# Fitting a minibinder to a Rap1a domain protein

A phenylalanine, with its broad aromatic ring, marks one end of a largely helical site on the target, a Rap1a immunity protein domain-containing protein from Pseudomonas. Its prospective partner is a minibinder of 66 residues.

Target sequence: MKEWIGAVALVGMLVSGNAMAVDGNDLLGWCKSALRTTDGTDRGNPTFGTGYCIATVTSVMDIVYGLGDELPLKYRASPPSGGIPYGQGMRIVVKYLEDNPKNLNHEGTVLTMAALRAAYPCTK

Starting binder: HPPTEDEIKVQAGHQRLKAILRRISRKGEMTPEDRAELEALAVELEGYPNVPKGQNHAKLIRAILD

Predicted structure:
Amino acid sequence: MKEWIGAVALVGMLVSGNAMAVDGNDLLGWCKSALRTTDGTDRGNPTFGTGYCIATVTSVMDIVYGLGDELPLKYRASPPSGGIPYGQGMRIVVKYLEDNPKNLNHEGTVLTMAALRAAYPCTK
Amino acid sequence: HPPTEDEIKVQAGHQRLKAILRRISRKGEMTPEDRAELEALAVELEGYPNVPKGQNHAKLIRAILD
């Protein structure tokens, strides 16, 4: 017999079933808050959303912009030489989300990648 | 604040992701072996639900494989 022994995994899945994936609606509000904190306008303790935005945008930028021409062509972006500040990346993401409300129900990391690539497309 | 054990593992996963993507770029193609490595890395990173960097990298990998 090669039956699985994963009955415990089913119970674990039910317990965590209310964890909502972050979508563009969440990301937009959280990144606007993060920019206020980064700009020094809001000096309160960081919220969960502020931390999530910073982590998401910086993580995706480290791959999409950080590798540059070392990325496979179909995932590559062409940012300015030397890269851009993380705060600028967050502004790019906010602008993209504001300009594309029809996409806001999509997953936040996917939207972050789309925004960063759309800002600096590789045409040659 | 010093990184947790999970954060250390996710940082290693970040470096592994970069290495895989660089290799694919140098070859000019994504082989079935590359897809398998990316899939395995995504599964590993999904195993750290409390490390946002890892979750974001796993989602990026899944988007690349789609």

Nothing here has been assayed: every structure and every effect on binding is a model's prediction. Each candidate is made from the best design so far, the incumbent, and its substitutions carry forward only if it replaces that design. Substitutions always refer to the binder.

## The binder's first and third helices

Assume H14M, H57L and K59P are introduced into the starting binder, which has no dependable pose from which to read contacts. Is binding predicted to drop?

Result: Yes, it is predicted to drop. The candidate cannot be placed reliably either, so contacts offer no explanation.

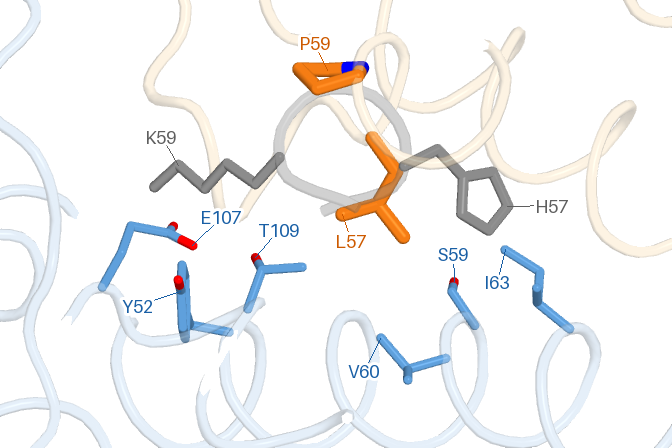
H57L and K59P near target Tyr52, Ile63 and Glu107, with old side chains gray, new ones orange and target residues blue. In every panel, a dashed line is a polar contact in that particular model; the description keeps to bonds found in a majority of the models.

Binder Arg22 and Lys59 likewise have no assignable partners. Does R22L with K59Y favour binding or disfavour it?

Result: The pair disfavours predicted binding. The pose remains uncertain, and so does the cause.

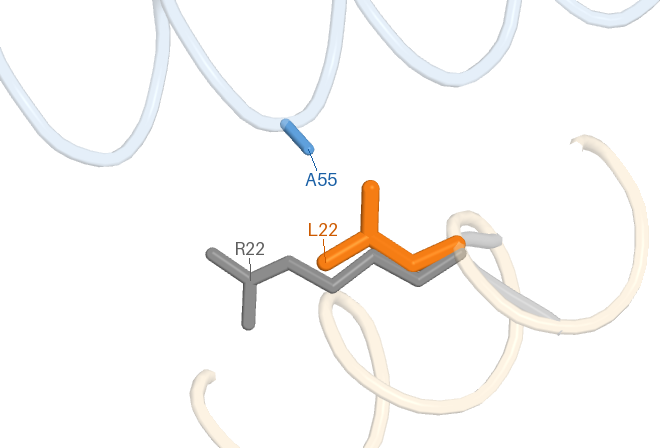
R22L near target Ala55, with the old binder laid onto the new pose.

V43A changes the binder's second helix, and N56A and A63V its third, all at positions with unknown contacts. Should this candidate bind worse than the incumbent?

Result: No, it is expected to bind better, and it becomes the incumbent. A credible pose emerges, with binder Ala56 against target Ala55 and Thr56, and binder Val63 against target Thr109 and Val110. Binder Ala43 finds no consistent partner. Compact nonpolar groups probably help the third helix lie close, though no single substitution can take the credit.

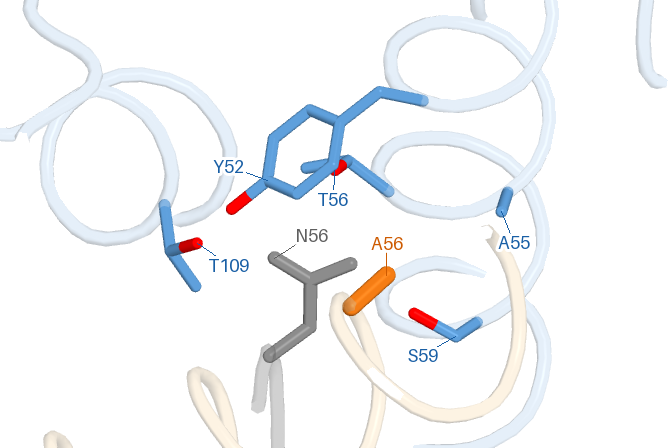
N56A among target Tyr52, Ala55 and Thr56.

Binder Ile24 has no regular contact, Lys53 rests on target Ala55, and binder Ile64 meets target Tyr75 through packing and a backbone hydrogen bond. How would I24Y, K53L and I64L change the interaction?

Result: They would greatly weaken it, the model predicts. The candidate has no trustworthy pose, leaving the responsible substitution unclear.

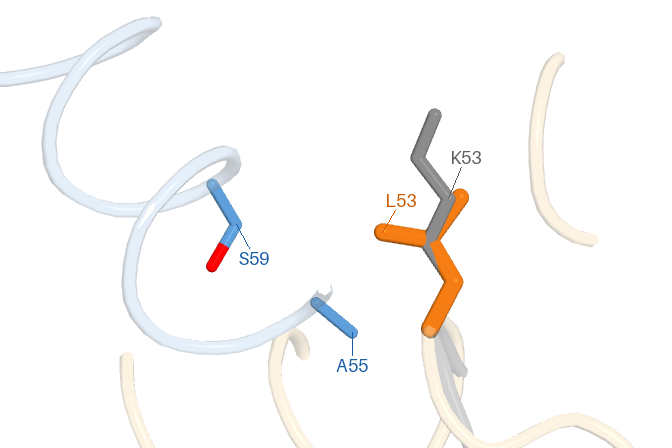
K53L near target Ala55 and Ser59, with the candidate laid onto the earlier pose.

Binder His14 hydrogen-bonds to target Asp62 and, like binder Lys18, touches target Ile63. Binder Ile64 lies against target Tyr75. Could you say whether H14F, K18N and I64L improve affinity?

Result: No, predicted affinity drops sharply, and the placement becomes uncertain. Phenylalanine cannot reproduce histidine's hydrogen bond, which may contribute. I64L also appears in the preceding loss, but is never tested alone.

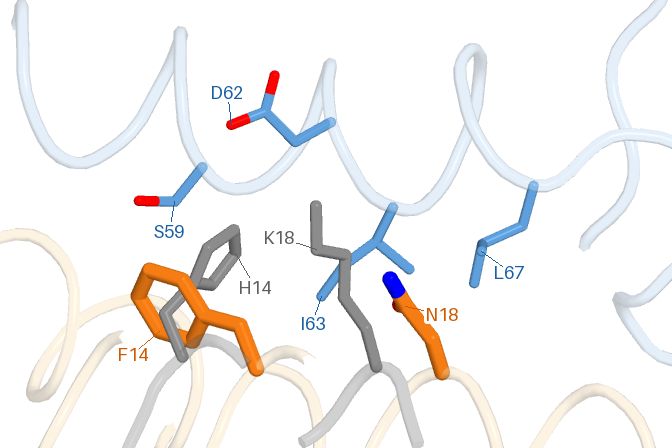
K18N and H14F near target Asp62, Ile63 and Leu67.

## Around target Ser59, Glu107 and Thr109

Binder Lys59 leans on target Glu107. If we make K59G, do we lose affinity?

Result: Yes, computed affinity falls, and the pose is no longer dependable. Glycine removes the side chain and loosens the backbone, so a less stable helix could matter more than the missing lysine contact.

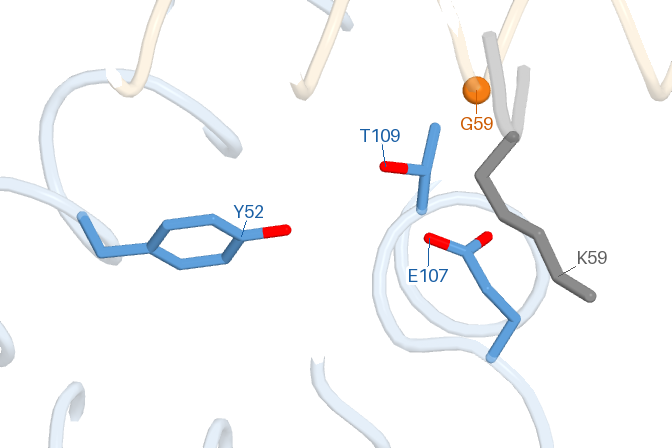
K59G beside target Tyr52, Glu107 and Thr109.

Assume H14Q, K53R and A56E are introduced. Binder His14 currently meets target Asp62 and Ile63, while binder Lys53 and Ala56 share target Ala55, with Ala56 also reaching target Thr56. Is binding predicted to drop?

Result: Yes, a drop is predicted. Binder Arg53 forms a hydrogen bond to target Thr58 and a salt bridge to Asp62, and binder Glu56 hydrogen-bonds to target Thr56 and Thr109. Yet the binder shifts: its Gln14 only grazes the target, and its Pro52 leaves target Phe48 and Gly51. The new polar bonds apparently fail to repay the disturbed fit.

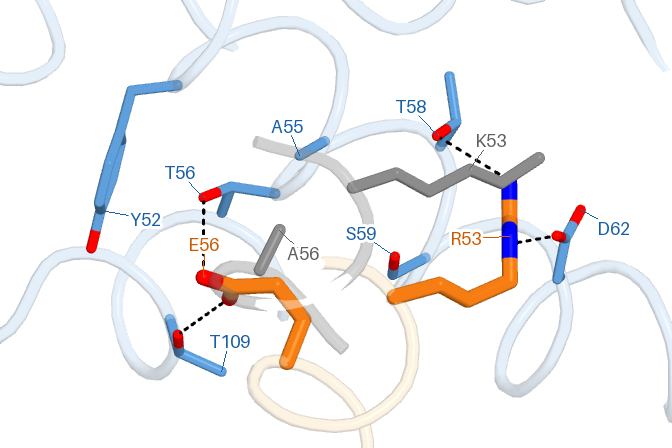
A56E and K53R among target Thr56, Thr58, Asp62 and Thr109.

Binder Leu17 brushes target Ile63, while binder Lys59 and Ile64 contact target Glu107 and Tyr75, respectively. Do L17I, K59R and I64R favour binding or disfavour it?

Result: They strongly disfavour it in the model, and no reliable arrangement emerges. Putting a charge where isoleucine lay against an aromatic residue is one plausible cost.

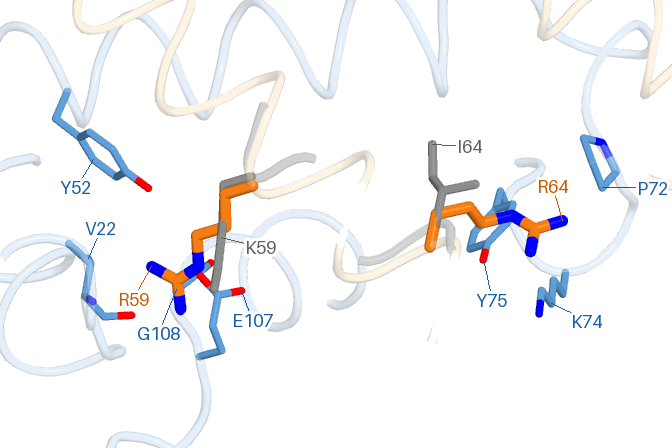
I64R and K59R near target Tyr75 and Glu107, with the candidate laid onto the earlier pose.

Binder Leu60 nestles among target Ser59, Val60, Ile63, Thr109 and Met113. Should the L60H candidate bind worse than the incumbent?

Result: Yes, it is expected to bind far worse, and it loses its well-defined pose. Histidine's polar ring probably fits poorly in this largely nonpolar patch, where its nitrogens would give up water without assured hydrogen-bond partners.

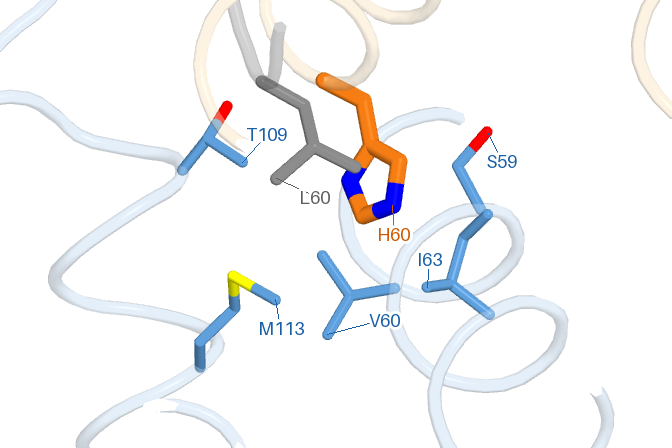
L60H among target Ser59, Val60, Ile63, Thr109 and Met113.

Binder Lys18 touches target Ile63, and binder Lys59 touches target Glu107. How would K18L and K59L change the interaction?

Result: They are predicted to weaken it greatly, leaving the placement unresolved. Branched leucine may be a poor stand-in for lysine's flexible chain and charged tip, but the two effects cannot be separated.

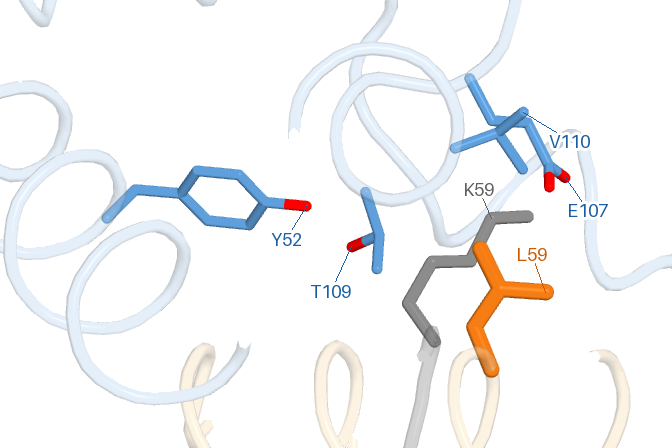
K59L near target Tyr52, Glu107, Thr109 and Val110.

## The target's aromatics: Phe48, Tyr52 and Tyr75

Binder Val51, in the loop before the third helix, makes no lasting target contact. Can you tell whether V51N improves affinity?

Result: Yes, predicted affinity improves greatly, and V51N joins the incumbent. Binder Asn51 only skims target Phe48, so direct contact does not explain the gain. Asparagine often caps the start of a helix and might steady this one.

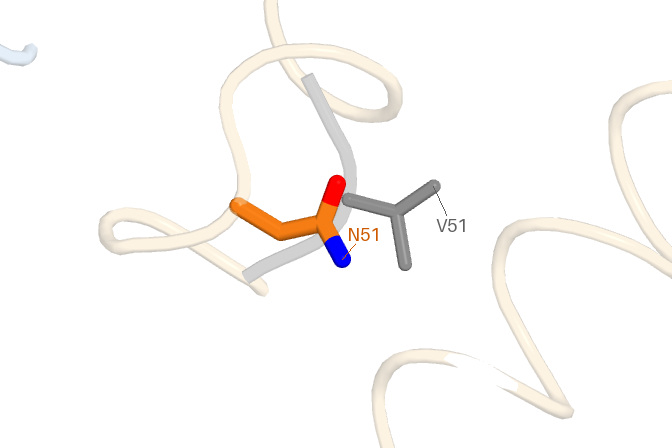
V51N, with no target residue close enough to be drawn.

Binder Leu21 touches target Ile63 and Leu67; binder Pro52 covers target Phe48, Gly51 and Tyr52; and binder Ala56 meets target Tyr52, Ala55 and Thr56. If we make L21I, P52A and A56S, do we lose affinity?

Result: Yes, modelled affinity falls. The same partners remain, and binder Ser56 even adds hydrogen bonding to target Thr56, so the contacts give no clear reason. Losing proline's rigidity or burying a hydroxyl could contribute.

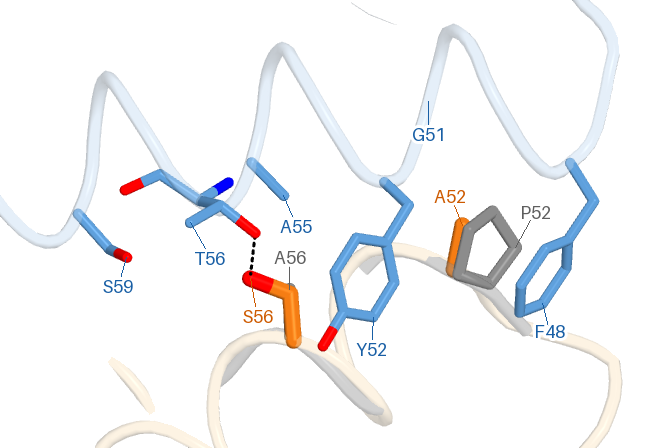
A56S and P52A beside target Phe48, Gly51, Tyr52 and Thr56.

Assume Q55R and V63R are introduced, where binder Gln55 lies against target Phe48 and Tyr52, and binder Val63 against target Thr109 and Val110. Is binding predicted to drop?

Result: Yes, a steep drop is predicted. Binder Arg55 hydrogen-bonds to target Tyr52, Thr56 and Thr109, and binder Arg63 makes a backbone hydrogen bond with target Tyr75. However, the binder moves, separating its Leu21 from target Ile63 and its Pro52 from target Phe48. The long arginines seem to be accommodated at the expense of packing elsewhere.

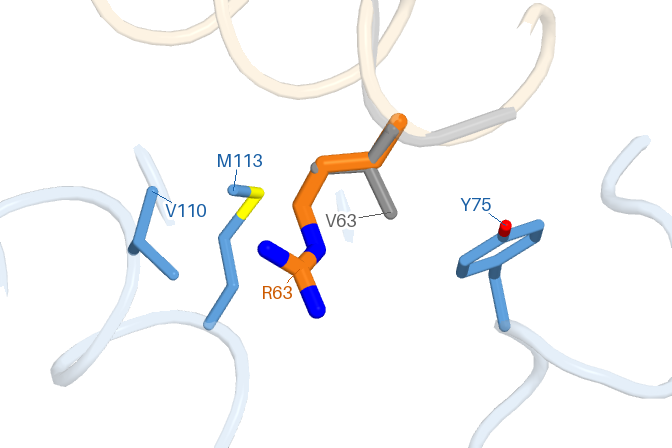
V63R near target Tyr75, Val110 and Met113, with the old binder laid onto the new pose.

Binder Lys59 still rests on target Glu107, while binder Ile64 now only grazes target Ile63 and Tyr75. Does K59A with I64F favour binding or disfavour it?

Result: The pair favours predicted binding and is carried forward. Binder Phe64 settles against target Ile63, Tyr75 and Met113, although binder Ala59 makes only faint contact and binder Val63 leaves target Val110. The ring plausibly fills nonpolar space while alanine preserves the helix, but neither substitution is tested alone.

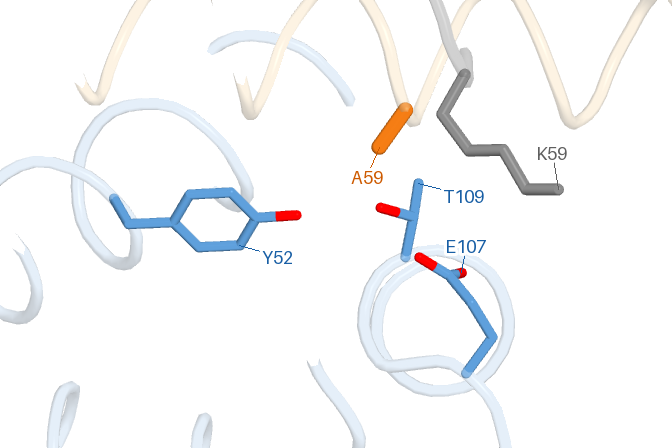
K59A beside target Tyr52, Glu107 and Thr109.

## Along the target from Ala55 to Glu70

Binder His14 touches target Ser59 and Ile63 and hydrogen-bonds to Asp62. Binder Lys53 meets target Ala55, and binder Ile61 has no regular partner. Should a candidate with H14K, K53V and I61V bind worse than the incumbent?

Result: No, it is expected to bind better, and it takes over as incumbent. Binder Lys14 forms a salt bridge with target Asp62, and binder Lys18 gains target Leu67. Binder Val53 keeps the Ala55 contact, while binder Val61 stays unengaged. Charge pairing is a likely contributor, though the substitutions arrive together.

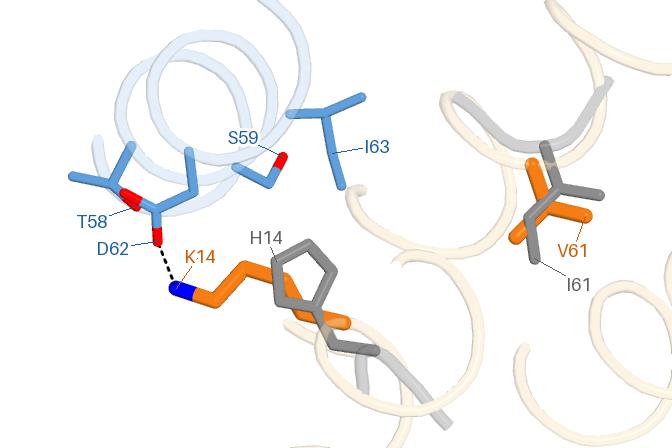
H14K and I61V with target Thr58, Ser59, Asp62 and Ile63.

Binder Leu17 now sits against target Ile63. How would L17A change the interaction?

Result: Predicted binding would hardly change, so the incumbent stays. Binder Ala17 scarcely reaches target Ile63, and some packing elsewhere is lost. A new salt bridge from binder Arg26 to target Glu70 and a hydrogen bond from binder Lys18 to the backbone of target Asp62 may compensate.

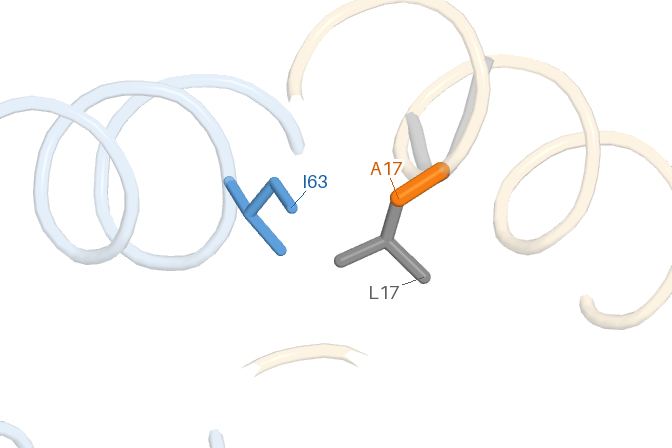
L17A beside target Ile63, with the old binder laid onto the new pose.

Binder Ala56 lies against target Tyr52, Ala55 and Thr56, and binder Ala59 brushes target Tyr52, Glu107 and Thr109. Would you say A56Q with A59L improves affinity?

Result: No, computed affinity drops sharply. Binder Gln56 hydrogen-bonds to target Tyr52, Thr56 and Thr109, while binder Leu59 remains peripheral. The first helix shifts toward target Pro72, and binder Leu21 leaves target Ile63. A similar shift accompanies A56E, suggesting that a long side chain at position 56 displaces the binder.

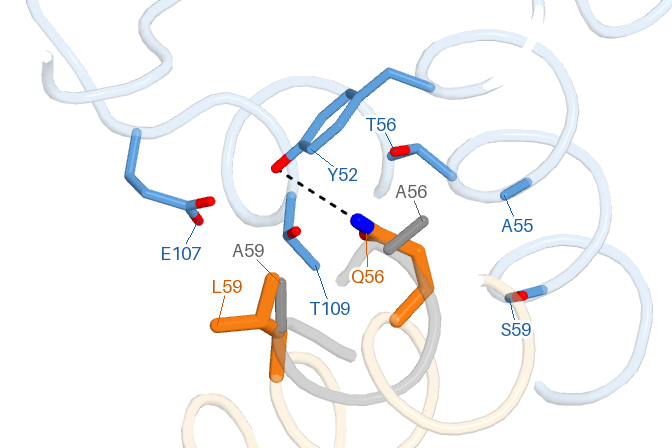
A56Q and A59L among target Tyr52, Thr56, Glu107 and Thr109.

Binder Asn51 lightly touches target Phe48, and binder Arg62 has no persistent contact. If we make N51D and R62V, do we lose affinity?

Result: Yes, predicted affinity falls steeply. Contacts at these positions are unchanged and do not explain it, although binder Leu21 and Arg22 lose target Leu67. The more negative charge, or valine's poor helix-forming tendency, might act indirectly.

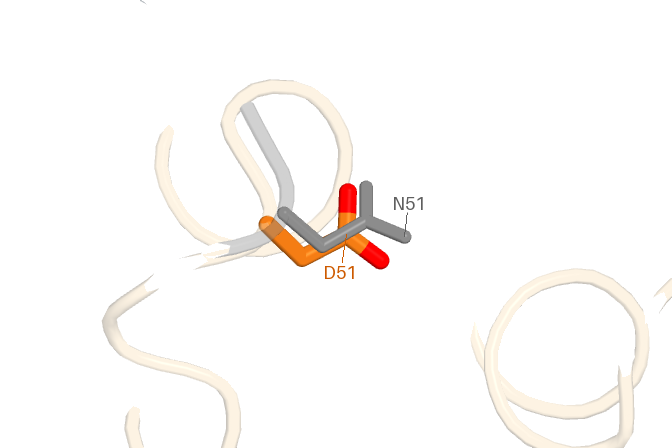
N51D, with no target residue near enough to be drawn.

Binder Arg22 lies along target Leu67 and forms a salt bridge with Glu70. Assume R22M is introduced. Is binding predicted to drop?

Result: Yes, a large drop is predicted. Binder Met22 merely brushes target Glu70, and binder Lys14 and Lys18 lose some packing. Uncharged methionine cannot keep the salt bridge, which probably helps hold the first helix in place.

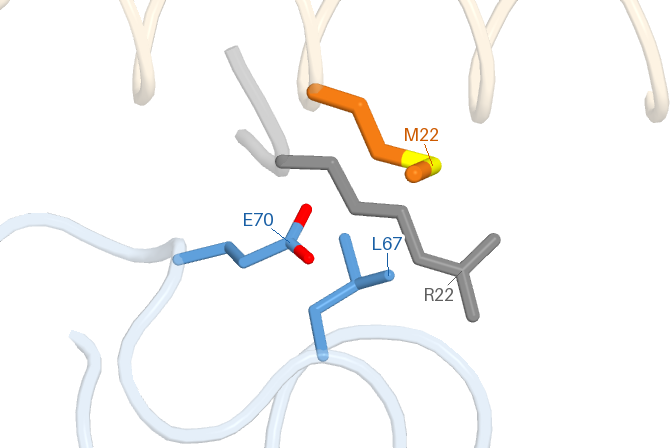
R22M beside target Leu67 and Glu70.

## The whole interface

The best design carries H14K, V43A, V51N, K53V, N56A, K59A, I61V, A63V and I64F. Its interface is modelled with confidence, and it is predicted to bind far better than the starting binder.

Final binder: HPPTEDEIKVQAGKQRLKAILRRISRKGEMTPEDRAELEALAAELEGYPNNPVGQAHAALVRVFLD

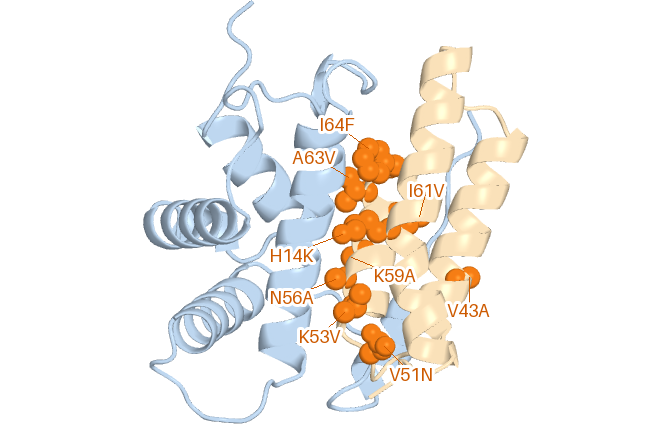
The final complex, with the target pale blue, the binder pale orange and side chains that differ from the start as orange spheres.

The predictions favour a closely fitted, largely nonpolar third helix. Binder Leu60 occupies the patch around target Val60 and Ile63, binder Val63 meets target Thr109 and Met113, and binder Phe64 reaches target Tyr75. Near target Phe48, Tyr52 and Ala55, they favour compact binder residues such as Pro52 and Ala56, preceded by Asn51 in the loop.

On the first helix, they favour positive side chains opposite the target's acids: binder Lys14 for Asp62 and binder Arg22 for Glu70. Between these, binder Lys18 and Leu21 cover target Ile63 and Leu67. The preferences for binder Arg22, Asn51 and Leu60 are the clearest, because single substitutions isolate them.

The predictions argue against glycine at binder position 59, histidine at 60 and losing the charge at 22. More tentatively, they disfavour arginine at 55 or 63 and long polar side chains at 56, whose new hydrogen bonds come with a shifted binder and lost packing.